# A minibinder against ribosomal protein eS24

The surface covered by the binder combined strand residues, several of them basic, with leucine-bearing loops and a helical stretch carrying tyrosines. It belonged to the small ribosomal subunit protein eS24 from Caldisphaera. All structures here were modelled, so every effect on binding is a prediction, not a measurement.

Target sequence: MSKKINIDNDVYLEVLDEKENKLLERLEVYGIVHHELKSTPSRITLRKILSQAYSKDISQIFVKSIKTSYGQGISNVHIHIYNTPEFAKKYELKYIVDRNGGYTLEG

Starting binder, 79 residues: QLLSKKDEAKVQFMMDNFPKYYNKSKSMFESQGGDDEEAMKAFMLRFLRNEAIKLGLSKMAIEIGLTLFEDNIDYMQDQ

Structure prediction before any mutation:
């Protein structure tokens, strides 16, 4: 049974699978964002929502990929959630960190 | 998993040279007539495993390095 995480009115993440990668000390989260008639949520928005849902600091959460289906209001997502901020700094690729707005969100 | 400083340096060396390994393995795969993205990724990872063995990475360091390399290949194919 898939888990549902609300993002906004009528926008939600359906978690399809969670795979633990013990070598990198991170959780691989695969899912579908449903956003019919709305824009694809930003990586930063997803990181904030997932921080609350998984009880992890934002610096531990990165959206590896978000791929929106052509003409559809759904997006496939692959997310990295590290066990600690230290492992995120050790293993997350700079490209992914940069696309996600850095380790921490500056306000 | 924690790597020794020696293994960390070797993994970093391979990651610093990612474009070289990516382009070389891509060229090799295509010269054999390959055009499938998933087959290409599998070929690239086998190539990288052999390079990591040549550099003397421990078994654990190889698996960590290949996972990081796979993430990078996925990123490149999605651009």
């Amino acid at each position: 049974m898939s888990k549902k995480i609300n993002i906004d009115n009528d926008v939600y993440l359906e978690v399809l699978d969670e795979k633990e990668n013990k070598l990198l000390e991170r959780l691989e989260v695969y899912g579908i964002v449903h956003h019919e008639l709305k824009s694809t949520p930003s990586r930063i928005t997803l990181r904030k929502i997932l921080s609350q849902a998984y009880s992890k600091d934002i610096s531990q959460i990165f959206v590896k990929s978000i791929k929106t289906s052509y003409g559809q209001g759904i997006s496939n997502v692959h997310i990295h959630i590290y066990n600690t901020p230290e492992f995120a700094k050790k293993y997350e690729l700079k490209y992914i960190v940069d696309r996600n707005g850095g380790y921490t969100l500056e306000g | 998993q924690l790597l020794s400083k020696k293994d960390e340096a070797k993994v970093q060396f391979m990651m610093d040279n990612f474009p070289k390994y990516y382009n070389k393995s891509k060229s090799m795969f295509e010269s054999q007539g390959g055009d499938d993205e998933e087959a290409m990724k599998a070929f690239m990872l086998r190539f990288l495993r052999n390079e990591a063995i040549k550099l003397g990475l421990s078994k654990m360091a190889i698996e960590i390095g290949l996972t990081l390399f796979e993430d990078n290949i996925d990123y490149m194919q999605d651009q």

Each mutant was built from, and compared with, the best design so far, called the reference. All swaps were in the binder.

## The N-terminal region and helix 3

The first mutant was L2M/E8Q. Binder Leu2 grazed target Lys90 and Tyr91, while Glu8, in helix 1, formed a salt bridge with that lysine. Predicted binding was weaker, and no reliable pose emerged. Removing the charge opposite Lys90 may have mattered, but the swaps were not separated.

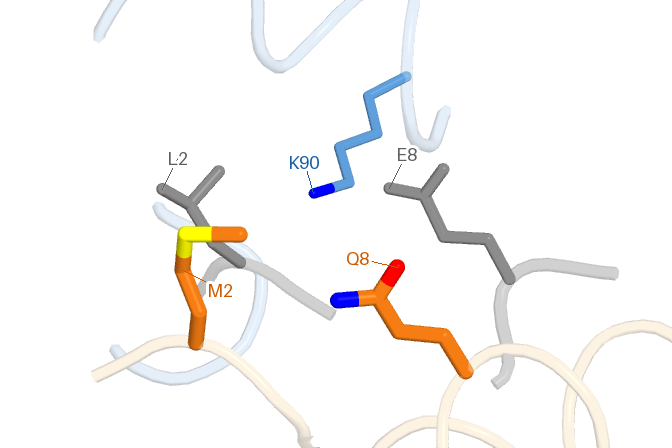
L2M/E8Q near target Lys90, with old side chains gray, new ones orange and target residues blue. The close-ups each come from a single predicted structure, whose polar contacts are dashed; some don't hold up in repeat predictions, and the text doesn't count them.

Next came Q1N/L68F/Y75M. Binder Gln1 made backbone hydrogen bonds with target Leu23 and Tyr91; in helix 3, Leu68 rested against target Tyr91, and Tyr75 against Tyr95 and Arg99. The calculation strongly disfavored this mutant and could not place it with confidence. Crowding at 68 or loss of the ring at 75 could have contributed.

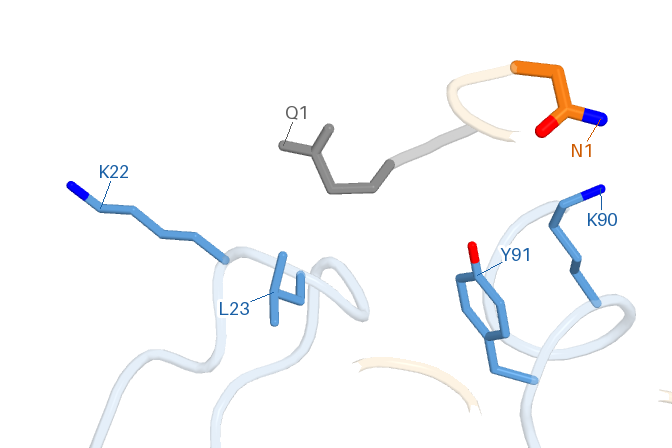
Q1N, overlaid on the earlier pose, with target Lys22, Leu23, Lys90 and Tyr91.

T67N changed a helix 3 threonine that leaned on target Leu24. The modelled interaction got stronger, and this mutant became the reference. Asn67 kept the leucine contact and added a hydrogen bond to target Asn21, probably because its amide reached farther than the threonine hydroxyl.

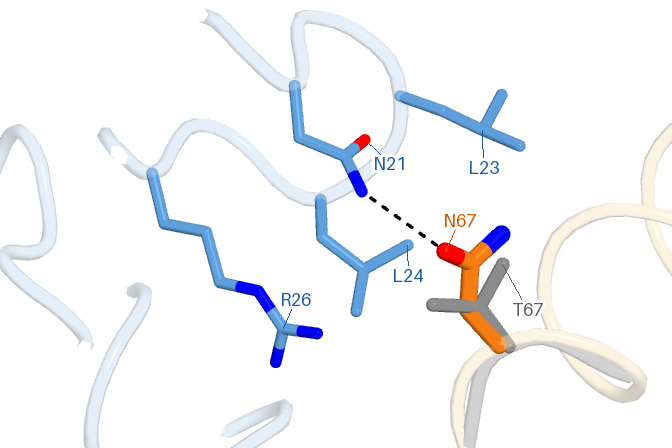
T67N with target Asn21, Leu23, Leu24 and Arg26.

## Helix 3 across the basic patch and loops

E63D/D71Q/D78S altered three acids. Binder Glu63 only brushed target Leu23, and Asp78 paired with target Lys67. Asp71 formed salt bridges with target Arg26 and Lys64, touched Leu93, made a backbone hydrogen bond with Tyr95 and sat near the like-charged Glu92. Predicted binding was much weaker, with no dependable pose. Losing negative charge opposite basic residues was a plausible cause.

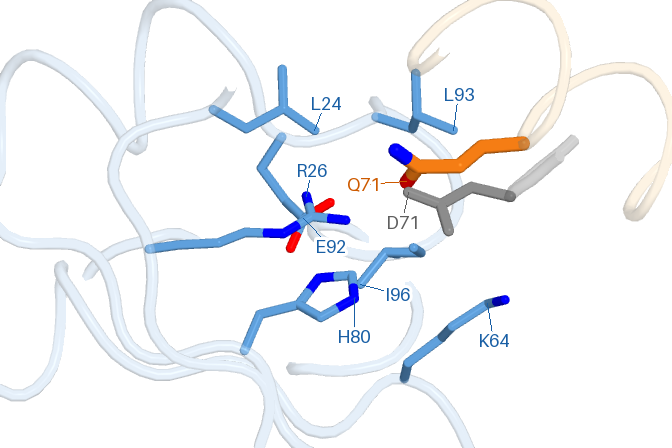
D71Q with target Leu24, Arg26, Lys64, His80, Glu92, Leu93 and Ile96.

L68A shortened a binder leucine that, in this reference, lay against target Leu93. The swap was computed to be highly unfavorable, and the binder's position became uncertain. A methyl group presumably could not fill the greasy space that leucine had occupied.

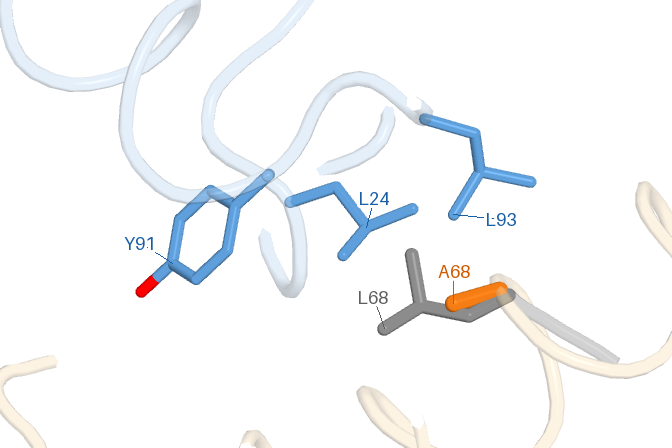
L68A with target Leu24, Tyr91 and Leu93.

D74E lengthened a binder acid that lay against target Lys64 and formed a salt bridge with it. Predicted binding was essentially unchanged, so the reference stayed. Glu74 made the same contacts, suggesting that the flexible lysine accommodated either length.

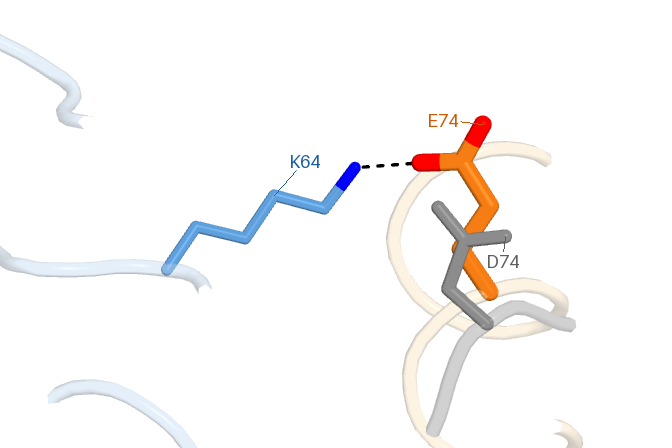
D74E beside target Lys64.

In M15V/I64Y/D71Q, the replaced residues were binder Met15, touching target Leu93; Ile64, between target Leu23 and Tyr91; and Asp71, bridging target Arg26 and Lys64. The mutant was predicted to bind far more weakly and had no trustworthy pose. A bulky ring at 64 or a neutral residue at 71 could have been responsible.

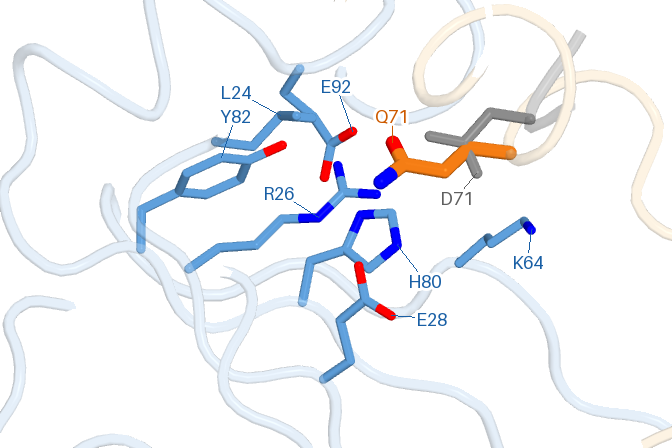
D71Q, superposed on the earlier pose, with target Leu24, Arg26, Glu28, Lys64, His80, Tyr82 and Glu92.

E8P/D74N/D78T replaced the binder's salt-bridge partners for target Lys90, Lys64 and Lys67, respectively. The modelled interaction got much weaker, and no clear arrangement was found. All the new residues were uncharged, and proline may also have distorted helix 1.

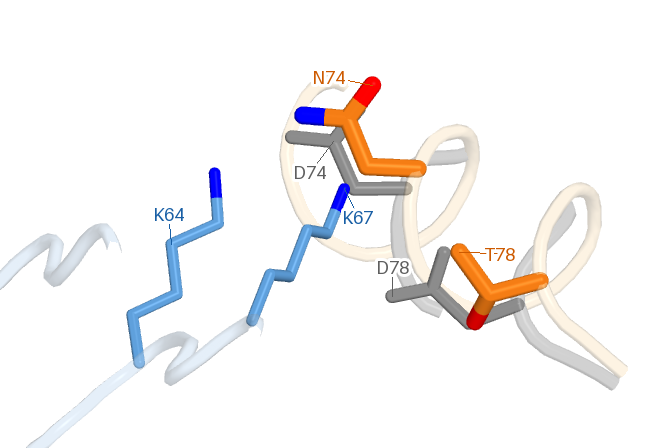
D74N/D78T, laid onto the earlier pose, with target Lys64 and Lys67.

L68F/D71E/Y75K changed successive turns of helix 3, where Leu68 met target Leu93, Asp71 met Arg26 and Lys64, and Tyr75 met Tyr95 and Arg99. It was heavily disfavored by the calculation, which gave no convincing complex. Keeping an acid at 71 was not enough in this combination. Lysine near target Arg99 might have been repelled, though no swap could be singled out.

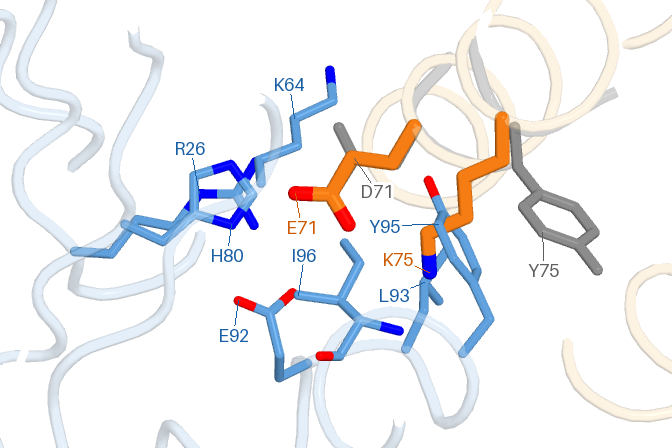
D71E/Y75K, placed on the earlier pose, with target Arg26, Lys64, His80, Glu92, Leu93, Tyr95 and Ile96.

## Positions outside the contact surface

S31G/M40Q/L57M changed binder residues in helix 1, helix 2 and a loop, none in steady contact with the target. The combination was computed to be favorable and became the reference. The new residues made no lasting contacts either, although binder Gln1 now touched and hydrogen-bonded to target Glu25. The contacts did not explain how these swaps helped.

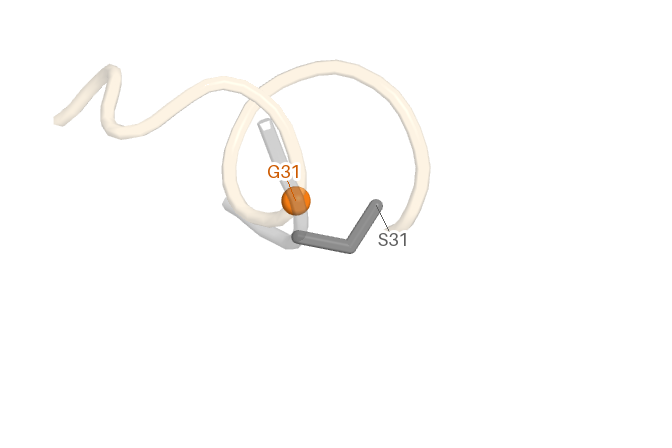
S31G, with no target residue close enough to be drawn.

## The middle of helix 3

N67E put an acid in place of the binder asparagine that hydrogen-bonded to target Asn21 and touched Leu24. Predicted binding was weaker. Glu67 kept both contacts, while binder Leu68 gained target Leu24 and Gln1 lost Glu25. The cause was unclear, though a charge beside leucine may have been harder to accommodate than a neutral amide.

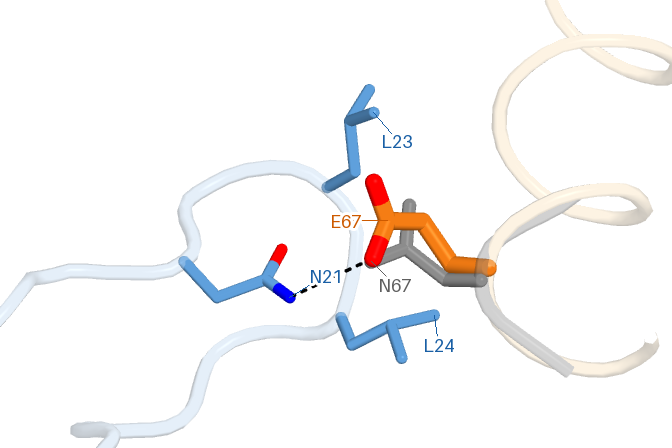
N67E with target Asn21, Leu23 and Leu24.

D71Q was then made alone, replacing the binder's partner for target Arg26 and Lys64. It was predicted to bind much more weakly, without a credible pose. Glutamine can hydrogen-bond but cannot form salt bridges, so the ion pairs apparently outweighed any repulsion from target Glu92. This swap might have sufficed to undermine the earlier mutants containing it.

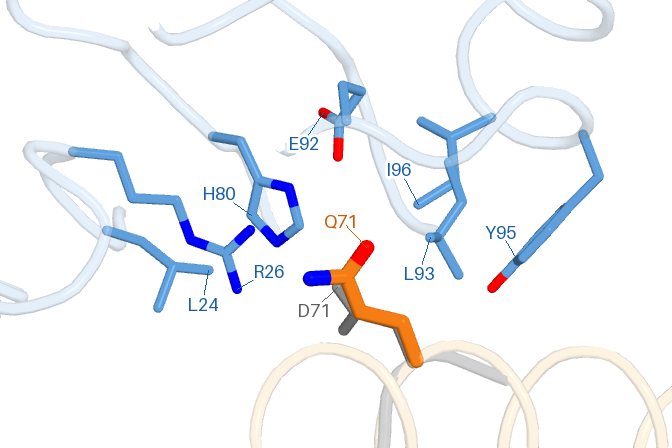
D71Q, overlaid on the earlier pose, with target Leu24, Arg26, His80, Glu92, Leu93, Tyr95 and Ile96.

L68E/D71Y/N72F replaced binder Leu68, now against target Tyr91; Asp71, at the basic patch; and Asn72, against target Leu93. The result was computed to be very unfavorable, and the placement was unresolved. The swaps put charge at a hydrophobic contact and removed it from an ionic one, likely a poor match at both.

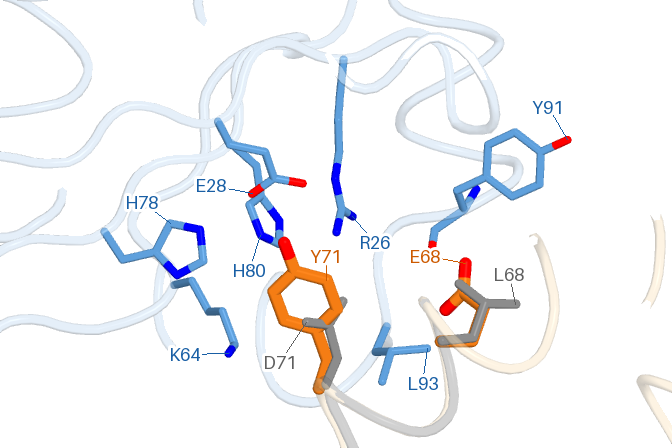
L68E/D71Y, superposed on the earlier pose, with target Arg26, Glu28, Lys64, His78, His80, Tyr91 and Leu93.

In E63W/I64V/Q79K, binder Ile64 had nestled against target Leu23 and Tyr91, while Glu63 and Gln79 only skimmed target Leu23 and Arg99, respectively. The modelled interaction got far weaker, and no firm pose remained. Tryptophan's bulk or a positive charge near Arg99 were possible causes, but neither was isolated.

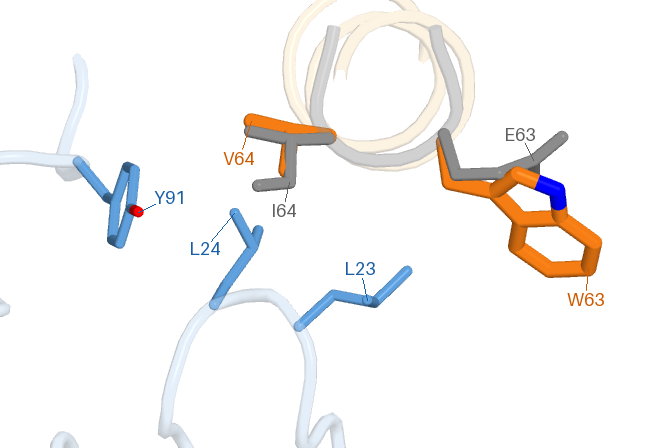
E63W/I64V with target Leu23, Leu24 and Tyr91.

## Helix 1 and its neighbors

E8D/N50R/N72G changed binder Glu8, paired with target Lys90; Asn50, which had no steady contact; and Asn72, against target Leu93. This mutant was favored by the calculation and became the reference. Asp8 kept the salt bridge, Arg50 stayed out of contact, and Gly72 hardly reached Leu93. Binder Phe18 gained target Tyr95, Leu68 gained Leu24, and Asp78 paired with Lys67, while Gln1 lost Glu25 and Met15 lost Leu93. Removing the side chain at 72 may have let the helices settle differently, but the credit belonged to the combination.

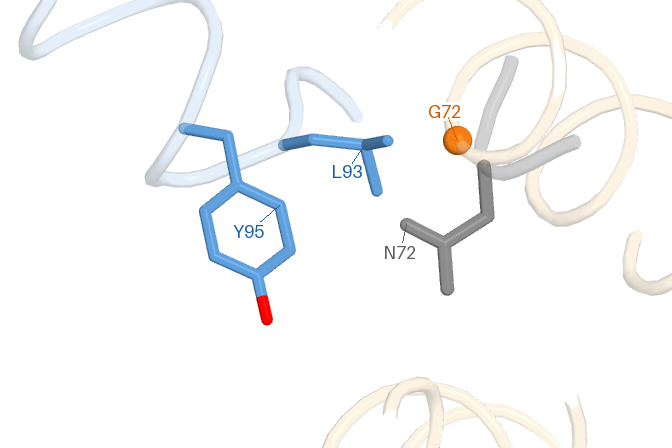
N72G with target Leu93 and Tyr95.

D8E/M57L/G65A restored two starting residues and added a methyl group in helix 3. Of the old residues, only Asp8 had a steady partner, target Lys90. The modelled interaction stayed about the same, and the reference was retained. Glu8 kept the salt bridge, positions 57 and 65 remained out of contact, and binder Ile64 lost target Tyr91. Either acid seemed to serve at position 8.

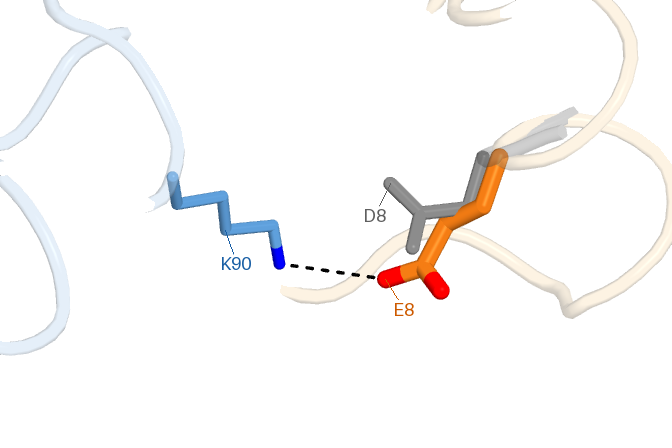
D8E beside target Lys90.

P19D/I64V replaced binder Pro19, which lightly touched target Tyr95, and Ile64, which lay against target Leu23 and Tyr91. The mutant was predicted to bind more tightly and was carried forward. Asp19 rested against Tyr95 and hydrogen-bonded to it, and Val64 added target Leu24 to its contacts. Binder Met76 also reached Tyr95, while Asp71 lost Leu93. The new hydrogen bond was a plausible contributor, though the swaps were not separated. Valine was tolerated here, suggesting that the earlier E63W/I64V/Q79K result owed more to its other swaps.

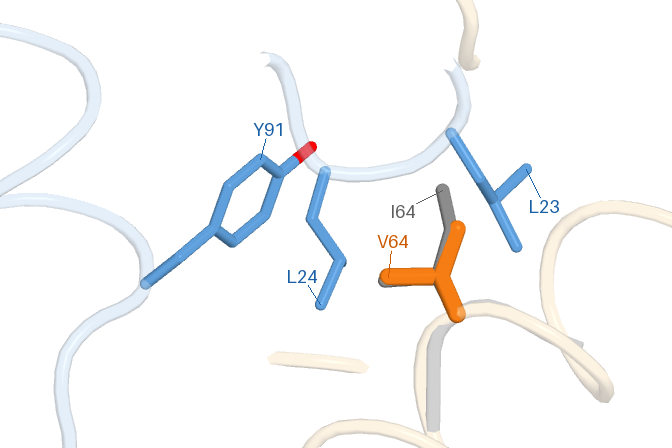
I64V with target Leu23, Leu24 and Tyr91.

## The whole interface

That mutant was the best overall, with a confidently modelled interface and much stronger predicted binding than the start. It carried E8D/P19D/S31G/M40Q/N50R/L57M/I64V/T67N/N72G.

Final binder: QLLSKKDDAKVQFMMDNFDKYYNKSKSMFEGQGGDDEEAQKAFMLRFLRREAIKLGMSKMAIEVGLNLFEDGIDYMQDQ

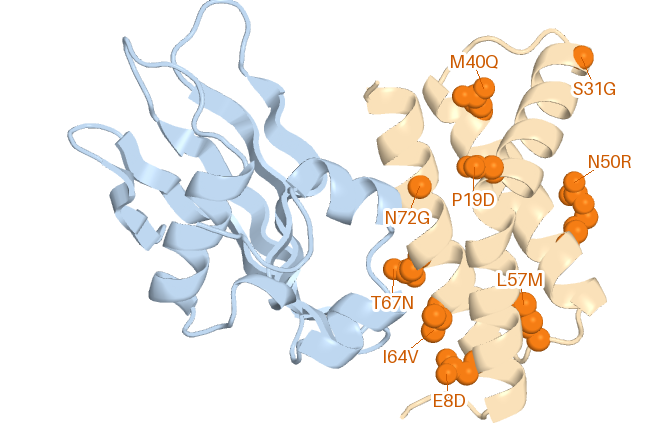
The final complex, with the target pale blue, the binder pale orange and side chains differing from the start as orange spheres.

The predictions favored a helix 3 that met the target's loops with hydrophobic side chains and its basic residues with acids. The clearest requirements, each supported by a single swap, were binder Asp71 opposite target Arg26 and Lys64, and Leu68, finally against target Leu24 and Tyr91. At binder position 67, asparagine beside target Asn21 was preferred to threonine or glutamate.

Either acid appeared acceptable at binder position 8, facing target Lys90, and at 74, facing target Lys64. Binder Asp78 ended up paired with target Arg99. A branched aliphatic residue suited position 64, while binder Phe18, Asp19, Tyr75 and Met76 gathered around target Tyr95, although their individual contributions were not established.

Above all, the calculations argued against trimming Leu68 to alanine or neutralizing Asp71. Less directly, since the evidence came from combined swaps, they discouraged removing the other interface acids, replacing Tyr75, and placing large aromatic rings at binder positions 63, 64 or 68.